Designing a minibinder against sugar fermentation stimulation protein A

This site on sugar fermentation stimulation protein A from Ruminococcus sp. posed a mixed chemical problem. Its strands presented hydrophobic side chains to be covered, backbone groups needing hydrogen-bond partners, and charges on and around them. Every statement about binding here came from a prediction, and the structures too were computed rather than measured.

Target sequence: MFENIKIIKTEQKYKNSRFDFYLEADDKKIFVEVKGVTLEEDGIVMFPDAPTERGLKHLNELSLCIDEGYEAYVFFIVQMNDVKYFTSNVKTHKEFAEALIKARQKGVNIIALDCDVKEDSITAMNFVEIKL

Starting binder: GRRRPLDLDREEDRVALAPLVYIAAAPYEGGLEMKSITVRLRPPVADVVYIDADGRRINLRLRYEENPDGNVVIYDPDDPEQRAIADELFAPFR

Predicted starting complex, target first:
């Protein structure tokens, strides 16, 4: 069902970044970065809502870990339902949008999930299609 | 008073996403096959109900344990390997 997860740790340092999660499953070592997404226009959700040099730095360093044999994930948590697709916000931060394309090409796993986020619960229901 | 909704811009609130990461990053084929994943926070644990694409229900309870250095370790205490790894990580602090 679930792969053989050994451990999950938060706030794990890699070079000059601190990623939200690090986990080991079987022989895989995996870094994970999570971004909340609330910007929506006509069913299209986008990240970021403002230029994010920290987010850009983290994404670039996350891409570097692939070269060292790590696996890497970026989770976009879409805090709404009934969305058409997720894309990057090119008008707001072109460099982040370009970095996201390059990260995916290098093997960073990009996942978008719609979620109902409450005080004491989170429910993920759908993958959101990613169009970059 | 009323509890605030989780705010994913806050680092401590992003820890609540660990069960989604647990499920999503572990699949052999690199993706989720699901109808839903519900995480209910009951510190120091989270109860997880995963409904797969076939409608099968999987229940999981994950423990969140903070070491004195401030890092949080998330593990299934009913999994002997995860339990042993967590026990080893916390041995210097006990």
């Amino acid at each position: 069902m679930f792969e053989n997860i050994k451990i999950i740790k938060t706030e794990q340092k890699y070079k000059n970044s601190r990623f939200d999660f690090y986990l080991e499953a079987d022989d895989k070592k995996i870094f994970v970065e999570v971004k909340g997404v609330t910007l929506e226009e006509d069913g299209i959700v986008m990240f970021p809502d403002a230029p994010t040099e920290r987010g850009l730095k983290h994404l670039n360093e996350l891409s570097l870990c692939i070269d060292e044999g790590y696996e890497a994930y970026v989770f976009f948590i879409v805090q709404m339902n009934d969305v058409k697709y997720f894309t990057s916000n090119v008008k707001t931060h072109k460099e982040f949008a370009e970095a996201l394309i390059k990260a995916r090409q290098k093997g960073v796993n990009i996942i978008a999930l719609d979620c109902d986020v409450k005080e004491d619960s989170i429910t993920a229901m759908n993958f959101v299609e990613i169009k970059l | 008073g009323r509890r605030r909704p989780l705010d994913l811009d806050r680092e401590e609130d992003r820890v609540a996403l660990a069960p989604l990461v647990y499920i999503a990053a572990a699949p052999y084929e690199g993706g989720l096959e699901m109808k839903s994943i519900t995480v209910r926070l009951r510190p120091p644990v989270a109860d997880v109900v995963y409904i797969d694409a076939d409608g099968r229900r999987i229940n999981l309870r994950l423990r969140y344990e903070e070491n004195p250095d401030g890092n949080v370790v998330i593990y299934d205490p009913d999994d002997p390997e995860q339990r042993a790894i967590a026990d080893e990580l916390f041995a210097p602090f006990r």

Initially, the binder's first helix lay across target Phe21, Val32 and Phe75, while its second strand paired with target Ile122 and Ala124, and its fifth with target Ile8 and Thr10. Each design was compared with the best so far, called the parent sequence. Residues belong to the binder unless marked as the target's.

1. P5Y/L8I/S36Y ranked lower than the starting binder. The tyrosines turned glancing contacts into packing, Tyr5 against target Lys118 and Glu119 and Tyr36 against target Met125, while loop residue Ile8 kept the leucine's partners. However, Leu6 lost target Val117 and Met34 lost target Met125, so the added bulk may have displaced useful contacts.

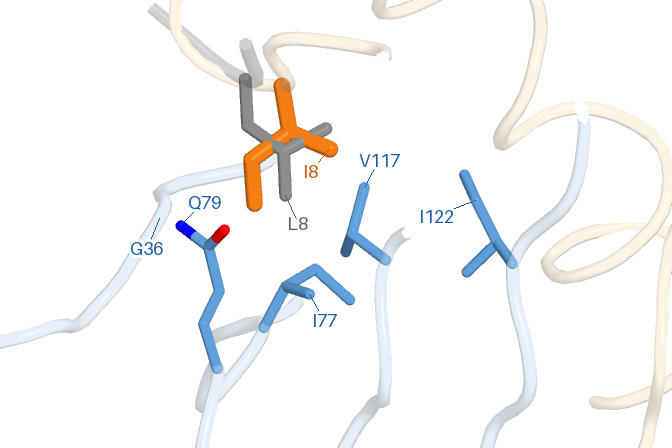
L8I near target Gly36, Ile77 and Gln79, with the old side chain gray, the new one orange and target residues blue. The close-ups each come from a single predicted structure, whose polar contacts are dashed; the description keeps to bonds found in a majority of the models.

2. P5D/T38I/V39K was predicted to bind far more weakly, and could not be placed reliably. In the second strand, Thr38 had hydrogen-bonded to target Thr123 and Val39 had paired with target Ile122. Losing the hydroxyl or a strand-favoring valine might have undermined that pairing, though neither swap was isolated.

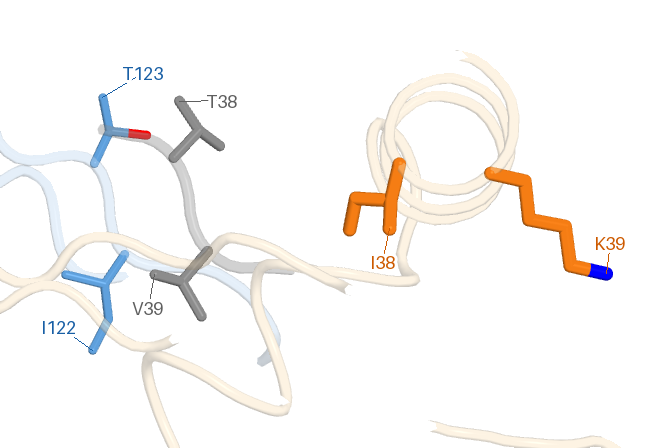
V39K and T38I laid onto the parent's pose beside target Ile122 and Thr123.

3. S36D alone ranked lower. This second-strand position only grazed the target before and after, but nearby Leu32 lost target Phe127 and Met34 exchanged target Met125 for Leu113. Aspartate is a poor strand former and may have unsettled the segment.

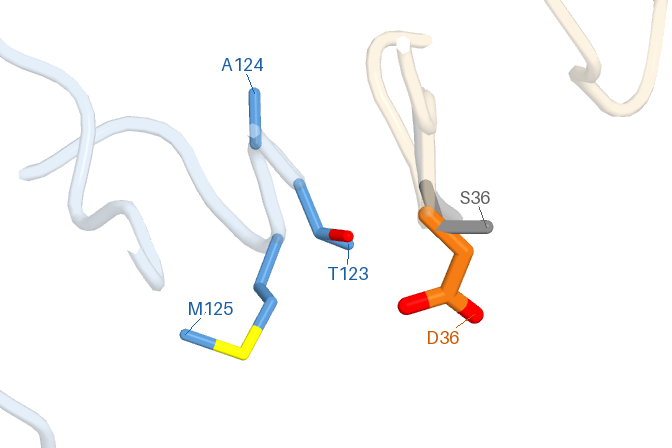
S36D beside target Thr123, Ala124 and Met125.

4. K35V was predicted to bind far more tightly and became the parent sequence. Like the lysine, Val35 only brushed target Ala124 and Met125, so valine's preference for strands is a likelier explanation than direct packing. The pose shifted: Arg2 gained a backbone hydrogen bond with target Glu119, and Arg3 a salt bridge with target Asp116.

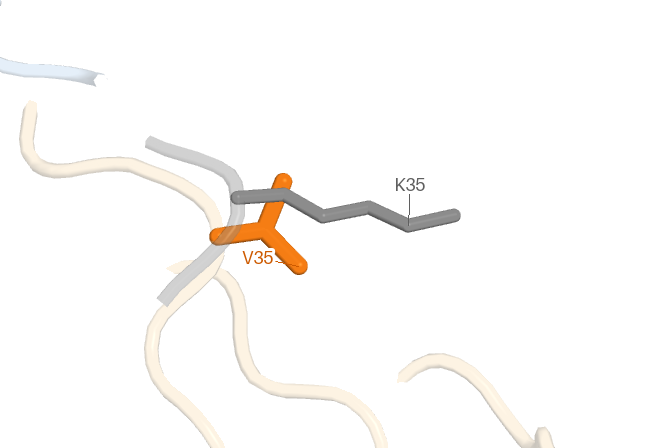
K35V, with no target residue close enough to be drawn.

5. With P5R/V35K/I85A, the design ranked far lower. The pose moved, first-strand Arg5 reached target Thr38, and position 85 in the second helix switched from target Ile5 to Ile7. Arg4 lost its hold on target Val117 and Lys118. Restoring Lys35 probably contributed, given the previous result.

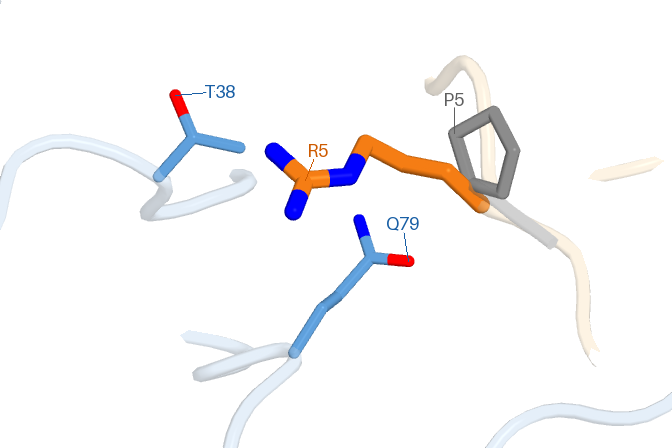
P5R near target Thr38 and Gln79.

6. V21T/M34L/D76L ranked higher and was carried forward. In the first helix, Thr21 kept target Val32 and Phe75 but lost target Phe21, while Leu34 stayed on target Phe127. Loop residue Asp76 had hardly engaged the target, whereas Leu76 packed against target Ile5 and made a backbone hydrogen bond with target Glu3. That was a plausible source of the gain, but the swaps were not separated.

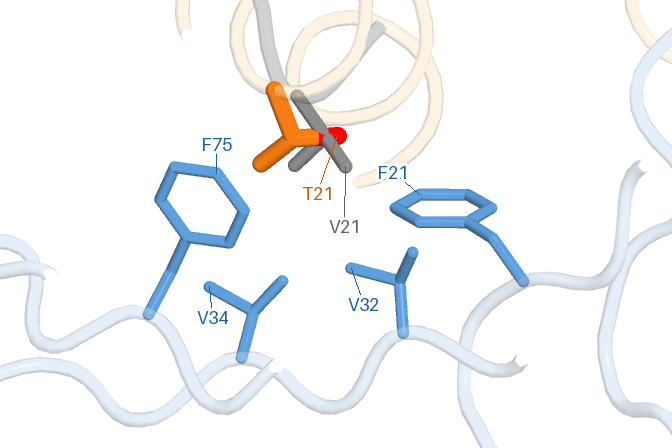
V21T among target Phe21, Val32, Val34 and Phe75.

7. Far weaker binding was predicted for L17F/A24Q/I37L, which gave no dependable pose. Helix residues Leu17 and Ala24 had rested on target Phe21 and Phe75 respectively, and Ile37 had paired with target Ala124. A larger ring and a polar amide may have fitted poorly against that hydrophobic surface.

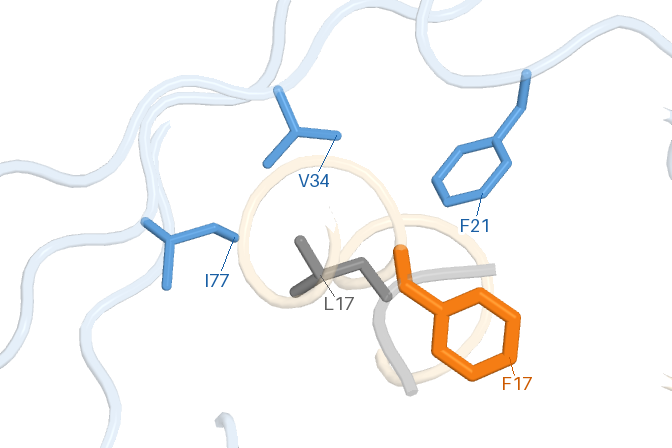
L17F laid onto the parent's pose near target Phe21, Val34 and Ile77.

8. A18I/L20N/N71Y ranked far lower. Helix residue Ile18 and strand residue Tyr71 kept their predecessors' partners. Asn20 replaced light nonpolar contact with hydrogen bonds to the backbone of target Ile122 and Ala124. Those bonds may not have repaid the cost of taking an amide out of water, and crowding at position 18 was also possible.

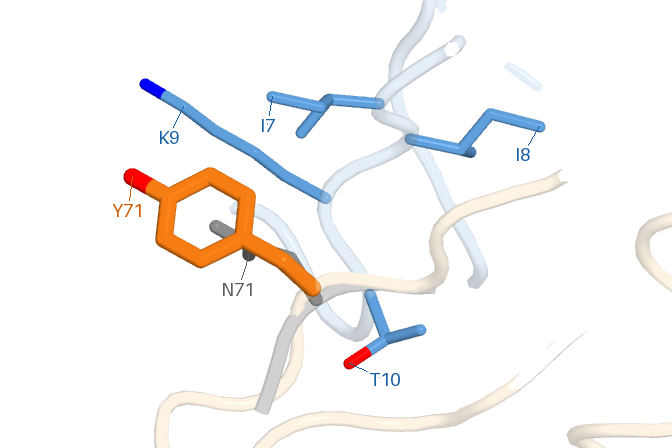
N71Y beside target Ile7, Ile8, Lys9 and Thr10.

9. R4L/L20Y/L34Y was predicted to bind far more weakly, with no trustworthy placement. Arg4 had skirted target Lys118 and Glu119, Leu20 had lain near target Ile77 and Ile122, and Leu34 had packed against target Phe127. The tyrosines were perhaps too bulky for these spaces.

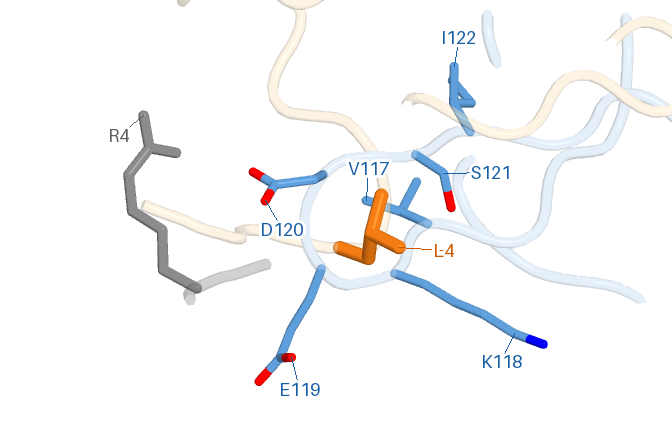
R4L laid onto the parent's pose near target Val117, Lys118 and Glu119.

10. T21S left the ranking about the same, and the parent sequence stayed. Serine kept target Phe75 but lost target Val32, suggesting that threonine's methyl group added little at this helix position.

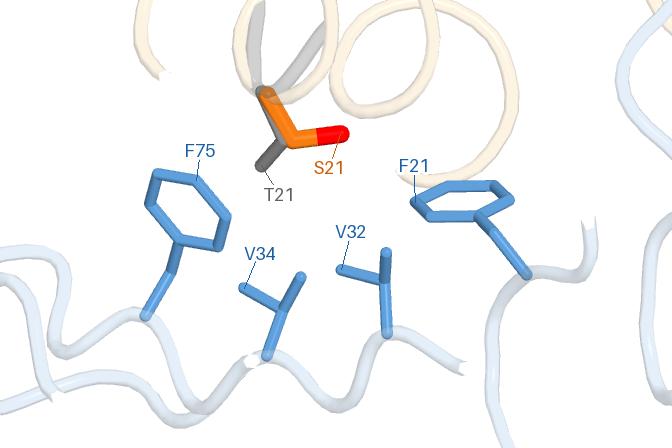
T21S among target Phe21, Val32, Val34 and Phe75.

11. The single swap R94V ranked far lower. The terminal arginine had hydrogen-bonded to the backbone of target Asn4, packed against target Ile5 and paired with the backbone of target Asp26. Valine merely rested against that aspartate, presumably lacking the reach and hydrogen-bond donors to bridge these parts of the target.

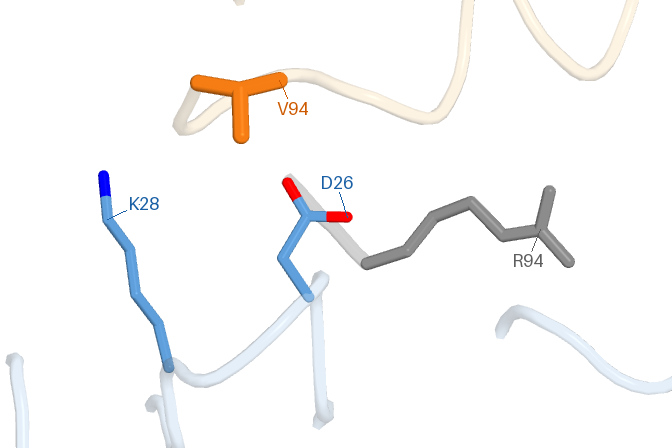
R94V near target Asp26 and Lys28, with the old binder laid onto the new pose.

12. For L6N/L8T/L20V, predicted binding was far weaker. First-strand Leu6 had lightly touched target Val117 and Ile122, and Leu8 target Gly36, but their polar replacements made no lasting contact. Val20 only grazed target Leu113 and Ala124. Reduced hydrophobic cover may have mattered, although such light contacts did not readily explain so large a drop.

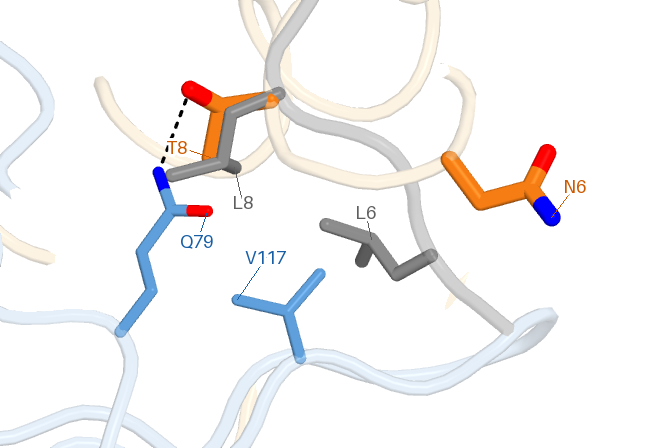
L6N and L8T near target Gln79 and Val117, with the old binder laid onto the new pose.

13. L8A ranked about level with the parent sequence and was not kept. The loop gave up its faint contact with target Gly36, while Arg3 gained packing against target Asp116. Leucine therefore seemed dispensable here, pointing tentatively to position 6 or 20 in the previous drop.

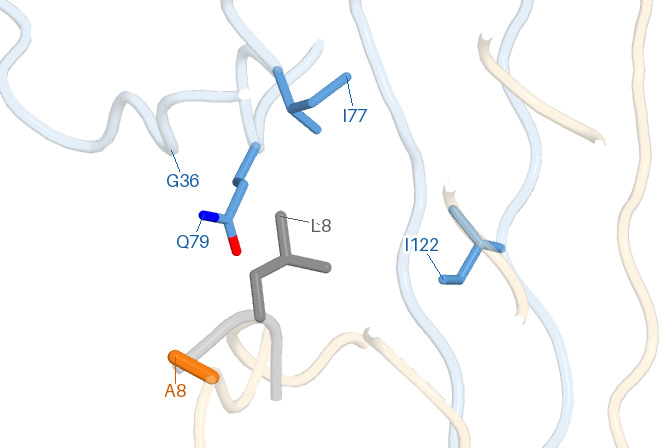
L8A near target Gly36, Ile77, Gln79 and Ile122.

14. P27M/G30Q/T38N was predicted to bind more tightly and became the parent sequence. Met27 reached target Phe127, where proline had made no steady contact, and removing proline may also have helped the first helix. Gln30 stayed off the target, and Asn38 preserved the hydrogen bond to target Thr123. Elsewhere, Arg4 gained a backbone hydrogen bond to target Gln79. No single swap could be credited.

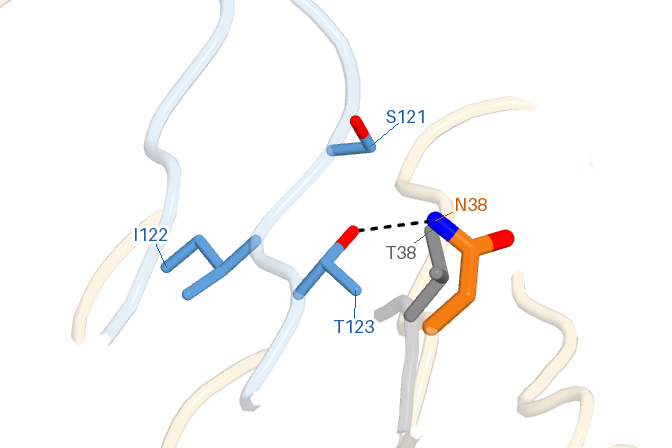
T38N beside target Ser121, Ile122 and Thr123.

15. L41N made little difference to predicted binding and was not adopted. Both loop residues packed against target Asp120 and paired with its backbone, an interaction that apparently did not require leucine.

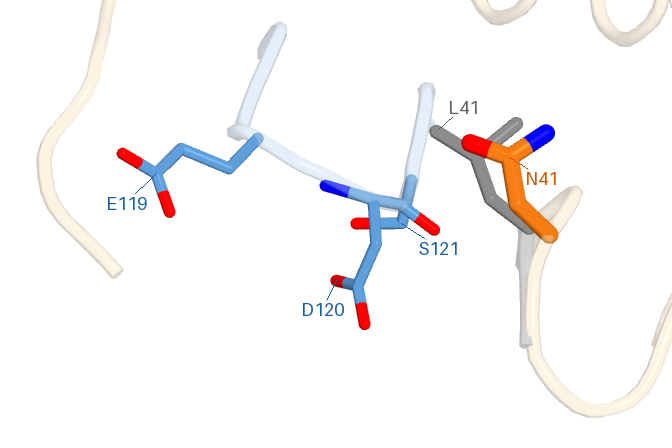
L41N beside target Glu119, Asp120 and Ser121.

16. V39A/V73N/P92G ranked about the same, leaving the parent sequence in place. Strand residue Ala39 and loop residue Gly92 retained backbone hydrogen bonds to target Ile122 and Lys28 respectively, and fifth-strand Asn73 still lay against target Ile5. Keeping those contacts may explain the tolerance.

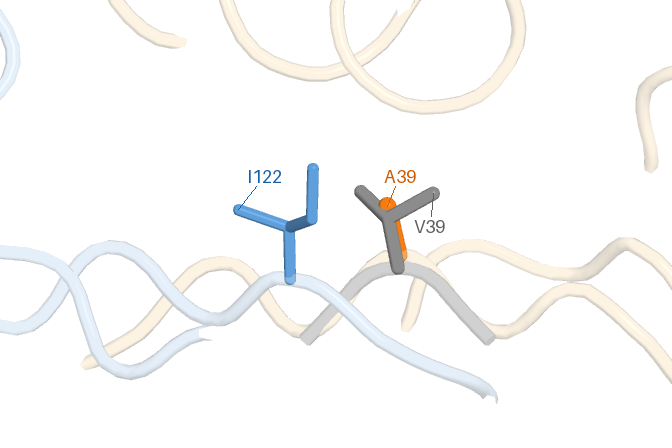
V39A beside target Ile122.

The best overall was design 14, carrying V21T/P27M/G30Q/M34L/K35V/T38N/D76L. It ranked far higher than the start, and its interface was predicted with confidence.

Final binder: GRRRPLDLDREEDRVALAPLTYIAAAMYEQGLELVSINVRLRPPVADVVYIDADGRRINLRLRYEENPDGNVVIYLPDDPEQRAIADELFAPFR

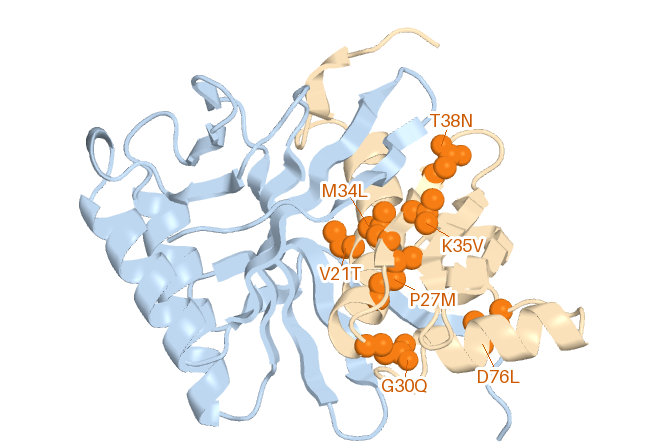
The final complex, with the target pale blue, the binder pale orange and side chains that differ from the start as orange spheres.

The predictions favored a largely nonpolar helix face flanked by backbone pairing. On the helix, that meant leucines at 17 and 20, alanines at 18 and 24, and a small residue at 21, together covering target Phe21, Phe75, Ile77 and Ile122. Met27 and Leu34 supplied hydrophobic cover for target Phe127. Binder positions 37, 39 and 41 paired with the target stretch from Asp120 to Ala124, and positions 72, 74 and 76 with the stretch from Asn4 to Ile8. Strand-favoring valine was preferred over lysine at 35, and either threonine or asparagine at 38 could bond to target Thr123. At the ends, Arg3 met target Asp116, and arginine was strongly preferred over valine at 94.

The predictions argued directly against Asp36, Lys35 and Val94. Less certainly, because the swaps came in groups, they disfavored enlarging residues 17, 18 or 24, replacing Leu20, making Leu6 polar, or putting lysine at 39.